# Fitting a minibinder to a universal stress protein

The site on this universal stress protein from Myxococcales posed a mixed chemical problem. It offered a strand with backbone groups available for hydrogen bonding, nonpolar side chains on nearby helices and loops, and several charged arginines. A binder had to accommodate all three within one small fold.

Target sequence: MSDAAHPEIFQRILVPVDFVDAGDDELEPGAQAVVVNDHRIVFTGPTLRAITMATALGRVTGATVRLVHSTPPLQTSTVYSGPVSLPSALIQEIHDRAKATSTEALQKIGPEFAEGVTLEFAVRPGQPLAVVLEEAERFRPDLIVMAASGRSRVARFFVGSTADRVIRQASCPVMVVPADGR

Starting minibinder sequence: MEVKFEIDEEELKKSKKDDKEIKKMKKKAEAIAEVLKEMIRNDSYIIYFNLDKGHYIPVEFRLD

Backbone model:
Amino acid sequence: MSDAAHPEIFQRILVPVDFVDAGDDELEPGAQAVVVNDHRIVFTGPTLRAITMATALGRVTGATVRLVHSTPPLQTSTVYSGPVSLPSALIQEIHDRAKATSTEALQKIGPEFAEGVTLEFAVRPGQPLAVVLEEAERFRPDLIVMAASGRSRVARFFVGSTADRVIRQASCPVMVVPADGR
Amino acid sequence: MEVKFEIDEEELKKSKKDDKEIKKMKKKAEAIAEVLKEMIRNDSYIIYFNLDKGHYIPVEFRLD
């Protein structure tokens, strides 16, 4: 590979990835859908551009790129607020299904981006901010590449709520991909 | 392909970091620009360098 003077930067790139079950909703420009167990899972344009940017960088630098997705915490996946606890076997089954579905979605979208780069997936239960920061502690990235949270871009400093919180708390540089693809 | 970058000078002044830390950030930005030159894209990107907890320096990279 190249003997460029830059092999020591962007060797470990973390990409927070969000996706939703869209049902019949019309796809936004740049979005892609995959089908997993009769669910139509949609990756937004900004999310896909973040993956594209990270893997393009990774092909240049020889990086490992890790995609991280948060699944809802088991106690809040059904919007419960009472003292009811679920049997542990059911809790585990719900968790296993969410993890499997999300992992399959990543595996279906991933090959498009994997040429020439080491691509890894992590699926963790928890709130998005916590999952991203905890995965950064495990993975020790030297760059985080993430999508804006779908708000309209305002100048070059647009930041969504999760992206803004990651930028404020990350211990490495953060690249934010604009919502409008420009 | 040429990559240029602009540092947000207003935020840089607020950082109160010494010249050594600022120089390290600028050197990293230069290295990033060199990596970006090898990409086939015509977009601009903002990278946020977190120099202090809760304070970050936006650096915009543009591909010509």

The 64-residue binder began with its second helix against the target's nonpolar surface and its second strand paired with target Val174 and Val176. At each step, a script made one or two swaps in the parent, meaning the best design so far. Every verdict on binding came from a calculation on a modelled interface; neither structures nor outcomes were measured.

## Step 1: Phe49 to Tyr and Glu60 to Gly

Binder Phe49, in the second strand, rested against target Pro173, while Glu60, in the third, formed a salt bridge with target Arg156. Swapping them for Tyr and Gly decreased predicted affinity sharply, and the parent was kept.

The variant could not be placed reliably on the target. A hydroxyl may have been costly in a nonpolar contact, or glycine may have loosened the strand, but the two effects could not be separated.

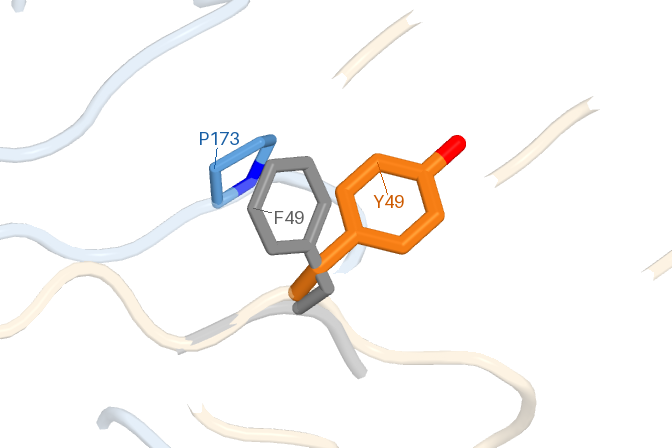
Phe49 to Tyr beside target Pro173, with the old side chain gray, the new one orange and the target's residues blue. These views use one predicted model apiece and draw its polar contacts as dashes; the discussion ignores those that don't recur across predictions.

## Step 2: Lys53 to Asp

This swap reversed the charge of binder Lys53, a loop residue that grazed target Arg168. Predicted affinity stayed about the same, and the parent remained.

Asp53 found no lasting partner. An acid near an arginine can look attractive, but nearness alone evidently did not produce a salt bridge.

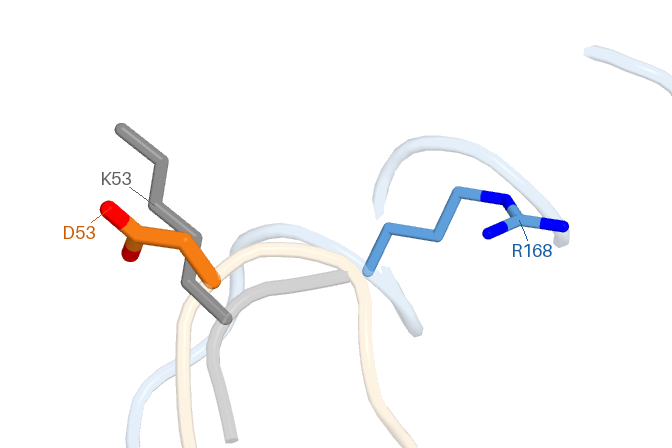
Lys53 to Asp near target Arg168.

## Step 3: Ile32 to Asn

Ile32, on the binder's second helix, lay against target Phe10. With Asn in its place, predicted affinity decreased, so the swap was dropped.

No dependable pose emerged. Asparagine is close to isoleucine in size, but its amide needs hydrogen-bond partners, which this nonpolar patch probably lacked.

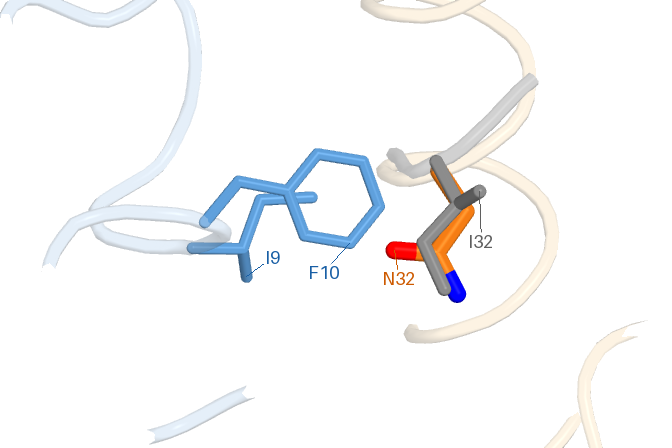
Ile32 to Asn with target Ile9 and Phe10.

## Step 4: Glu60 to Arg

Binder Glu60, the salt-bridge partner of target Arg156, became an arginine itself. Predicted affinity increased, and the variant became the parent.

Arg60 held no steady contact with the target, so the contacts did not explain the gain. The original salt bridge was apparently dispensable.

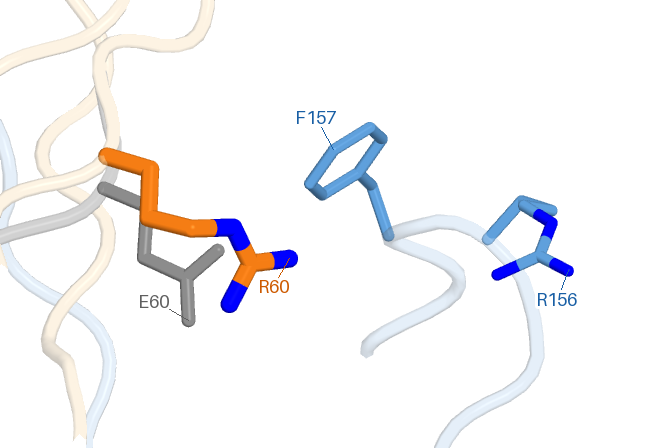
Glu60 to Arg with target Arg156 and Phe157.

## Step 5: Ile40 to Gly and Ser44 to Arg

Neither of these binder loop residues had touched the target consistently. Changing both brought an increase in predicted affinity, and both swaps were carried forward.

Gly40 still had no regular partner, and Arg44 only brushed target Pro178 and Arg182. However, the binder shifted: its Lys28 reached target Ile9 and Phe10, and its Ile32 reached Met175, while its Val35 left Thr61 and its Met39 left Leu57. The altered loop may have let the helix settle better, though neither swap could be credited alone.

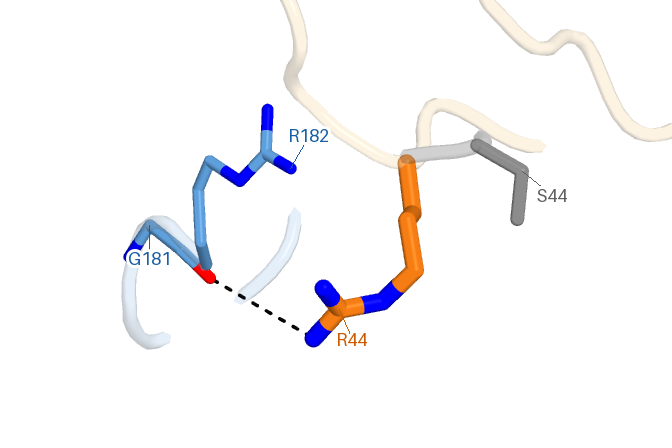
Ser44 to Arg near target Gly181 and Arg182, with the old binder laid onto the new pose.

## Step 6: Tyr45 to Pro

Binder Tyr45, in the loop just before the second strand, touched target Met53, Met175 and Val177. Proline here increased predicted affinity and joined the parent.

Pro45 kept only the Met175 contact, so broader packing was not the explanation. Its ring restricts the backbone and may have held the strand's entrance in a shape suited to pairing.

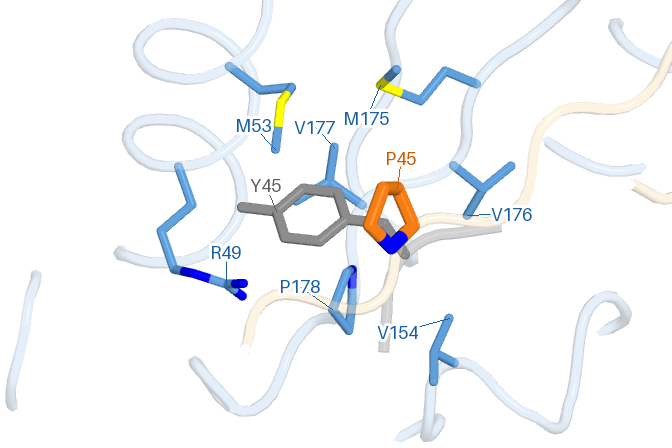
Tyr45 to Pro amid target residues including Met53, Met175 and Val177.

## Step 7: Ile32 to Met and Glu34 to His

On the binder's second helix, Ile32 now met target Phe10 and Met175, and Glu34 skimmed target His6. Predicted affinity decreased with the double swap, which was discarded.

Met32 kept both partners and added target Leu57, whereas His34 had no stable contact. Elsewhere, some contacts appeared and others vanished, including that of binder Lys28 with target Phe10. Flexible methionine may have seated the helix less well than branched isoleucine, but His34 could also have been responsible.

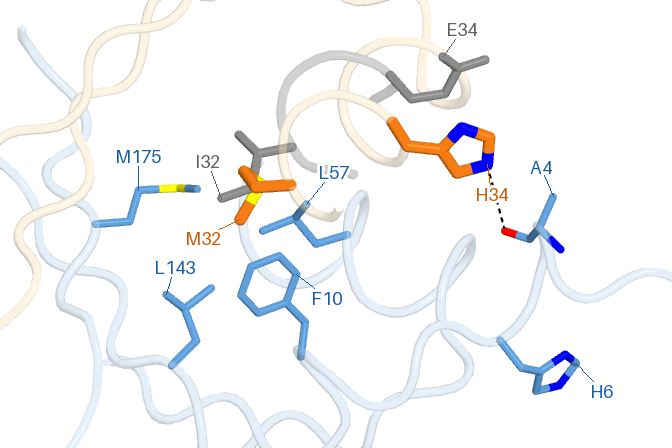
Ile32 to Met and Glu34 to His, with target residues including His6, Phe10, Leu57 and Met175.

## Step 8: Asp43 to Val

Binder loop residue Asp43 shared a backbone hydrogen bond with target Arg182. The change to Val decreased predicted affinity, leaving the parent in place.

Val43 leaned on target Met53, and the hydrogen bond was gone. Valine may have reshaped the loop, and it removed a negative charge from an arginine-rich neighborhood. The new nonpolar contact apparently did not compensate.

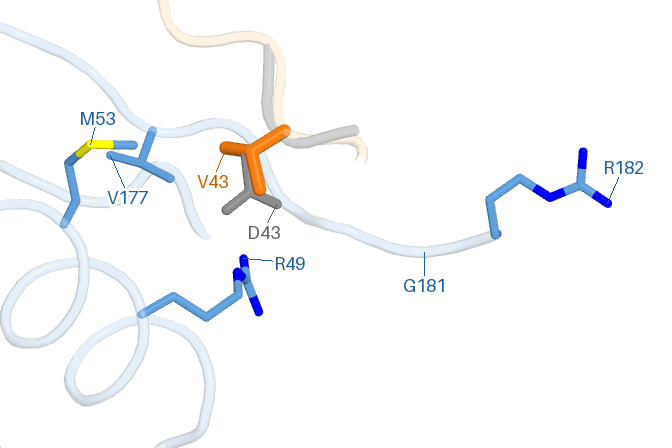
Asp43 to Val with target residues including Arg49, Met53 and Arg182.

## Step 9: Asn50 to Pro

Asn50, in the binder's second strand, was hydrogen-bonded to the backbone of target Ala170. Proline left predicted affinity essentially level and was not adopted.

Pro50 nestled against target Cys172 and Pro173, perhaps trading a polar contact for packing of similar worth.

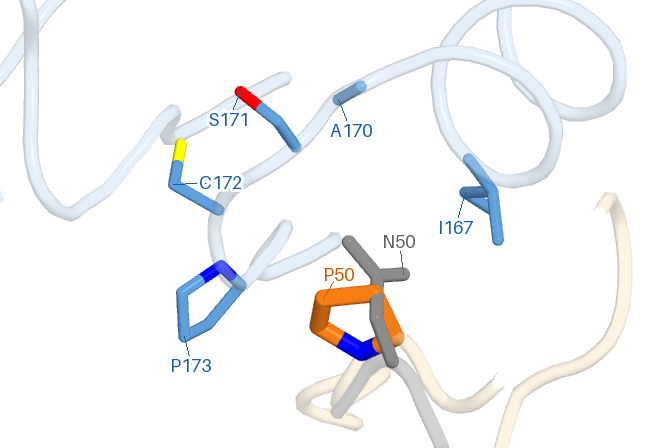
Asn50 to Pro with target residues including Ala170, Cys172 and Pro173.

## Step 10: Ala31 to Phe

Small Ala31, on the binder's second helix, touched target His6 and Ile9. When it became Phe, predicted affinity increased, giving a new parent.

The ring contacted target Ile9, Phe10, Leu57, Val60 and Thr61, although binder Val35 lost touch with Val60. Phenylalanine probably filled nonpolar space between the target's loop and helix that a methyl group could not span.

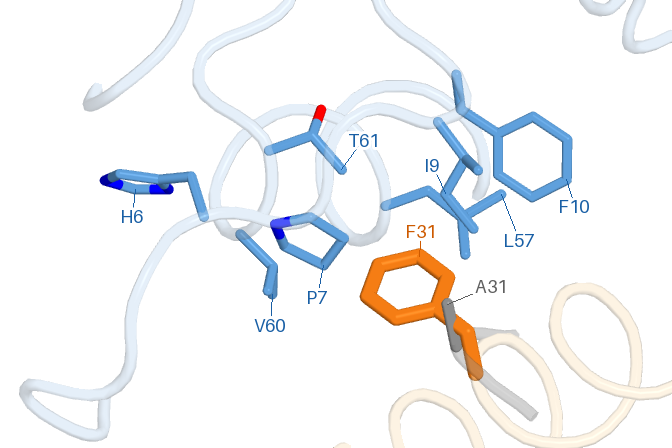
Ala31 to Phe with target residues including Ile9, Phe10, Leu57, Val60 and Thr61.

## Step 11: Asp43 to Val and Pro45 to Ala

In this parent, binder Asp43 formed a salt bridge with target Arg49, and Pro45 sat against target Met175 and Val177. A decrease in predicted affinity followed the two swaps, and neither was kept.

Val43 scarcely reached target Met53, and Ala45 retained only Met175. Lost charge pairing and a looser backbone were both plausible causes. Since Val43 had already been unfavorable alone, the cost of Ala45 remained uncertain.

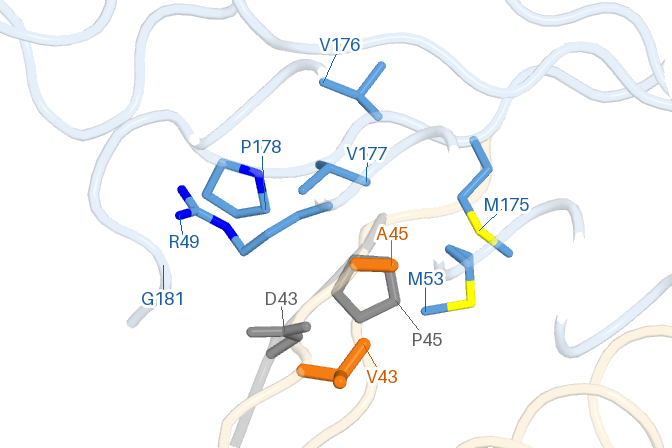
Asp43 to Val and Pro45 to Ala, with target residues including Arg49, Met53, Met175 and Val177.

## Step 12: Asn42 to Lys

Binder Asn42 occupied a loop position with no regular target partner. Lysine made little difference to predicted affinity, so Asn stayed.

Lys42 made only glancing contact with target Arg182, probably too little for their like charges to matter.

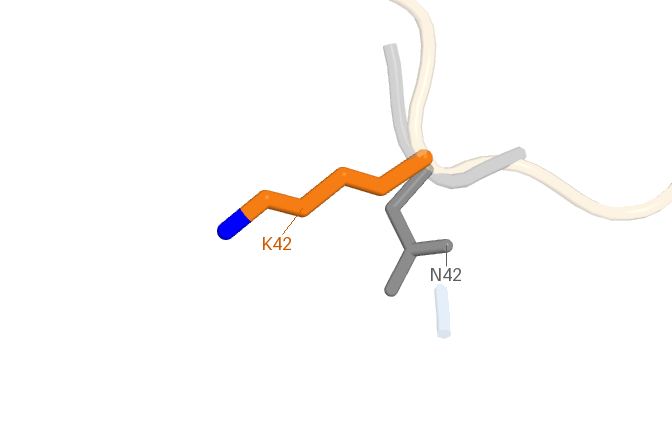
Asn42 to Lys, with no target residue close enough to be drawn.

## Step 13: Asn50 to Asp

Binder Asn50, still bonded to the backbone of target Ala170, was exchanged for its acidic counterpart. Predicted affinity held roughly steady, and the parent was retained.

Asp50 had no persistent contact. Its carboxylate cannot donate a hydrogen bond as an amide can, and the result suggested that this bond contributed little.

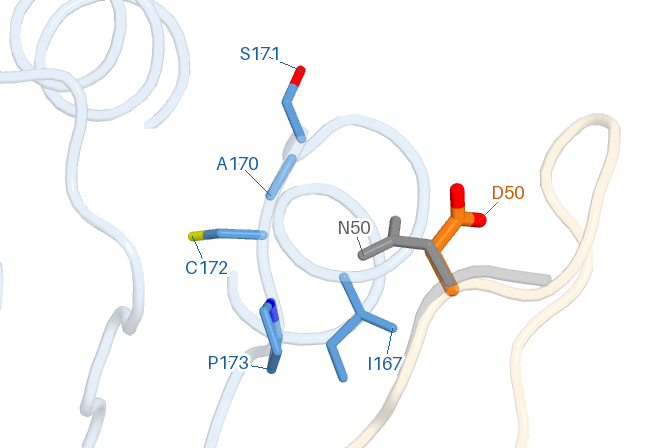
Asn50 to Asp with target residues including Ile167 and Ala170.

## Step 14: Asn50 to Pro

Proline again replaced binder Asn50, the partner of target Ala170, now in a parent carrying Phe31. There was no appreciable change in predicted affinity, and Asn was kept.

Pro50 once more met target Cys172 and Pro173. The position's tolerance thus seemed independent of the change in the helix.

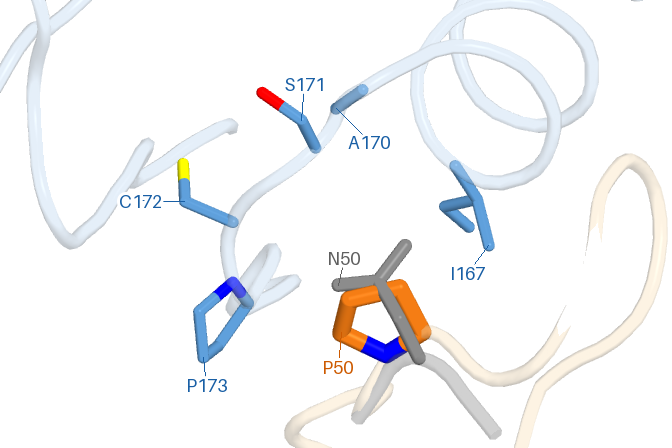
Asn50 to Pro beside target residues including Ala170, Cys172 and Pro173.

## Step 15: His55 to Asp

His55, in the binder's third strand, had no sustained contact with the target. With Asp there, predicted affinity was much the same, and the parent stood.

Asp55 also went without a partner, consistent with a position outside the interface.

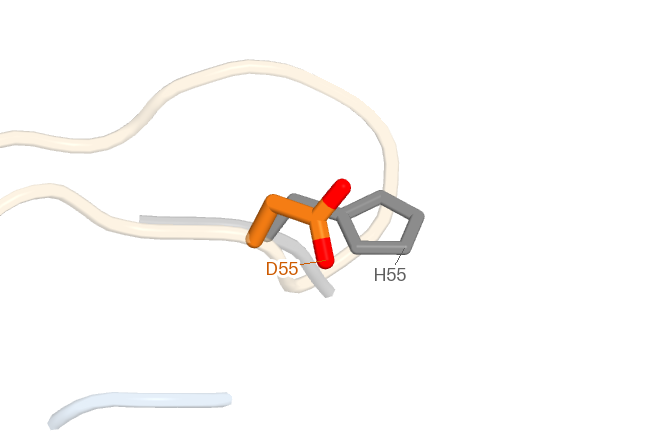
His55 to Asp, with no target residue near enough to be drawn.

## The resulting design

The best design was the parent formed at step 10. It carried Ala31 to Phe, Ile40 to Gly, Ser44 to Arg, Tyr45 to Pro and Glu60 to Arg. Its predicted affinity had increased greatly over the start, and its interface was modelled with confidence.

Final sequence: MEVKFEIDEEELKKSKKDDKEIKKMKKKAEFIAEVLKEMGRNDRPIIYFNLDKGHYIPVRFRLD

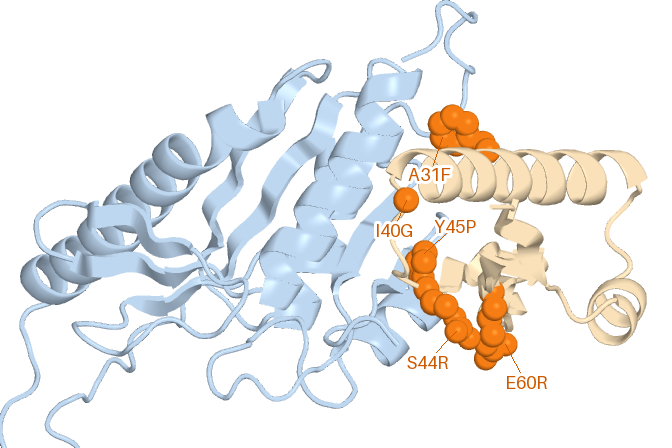
The whole final complex, with the target pale blue, the binder pale orange and side chains that differ from the start as orange spheres.

## What this target wants from a binder

The predictions favored a helix with a well-fitted nonpolar face. That meant an aromatic ring at binder position 31, spanning target Ile9, Phe10, Leu57, Val60 and Thr61, and isoleucine at 32, against Phe10 and Met175. Binder Val35, Leu36 and Met39 covered target Met53, Ala56 and Leu57.

Alongside it, the models kept a paired strand. Binder Ile46 and Tyr48 made backbone hydrogen bonds to target Val176 and Val174, while nonpolar or aromatic side chains at 47, 48, 49 and 56 covered target Ile167, Pro173 and Met175. In the connecting loop, the predictions preferred Asp43 near target Arg49, proline at 45, and Gly40 together with Arg44. They also preferred Arg to Glu at binder position 60, for unclear reasons, and were indifferent to the swaps tried at 42, 50, 53 and 55.

The predictions argued against a polar amide at 32 and valine at 43. They also disfavored Tyr49 with Gly60, and Met32 with His34, each tested only as a pair. Extra contacts alone were an unreliable guide: the favored designs appeared to combine close nonpolar fit with a loop that seated both helix and strand.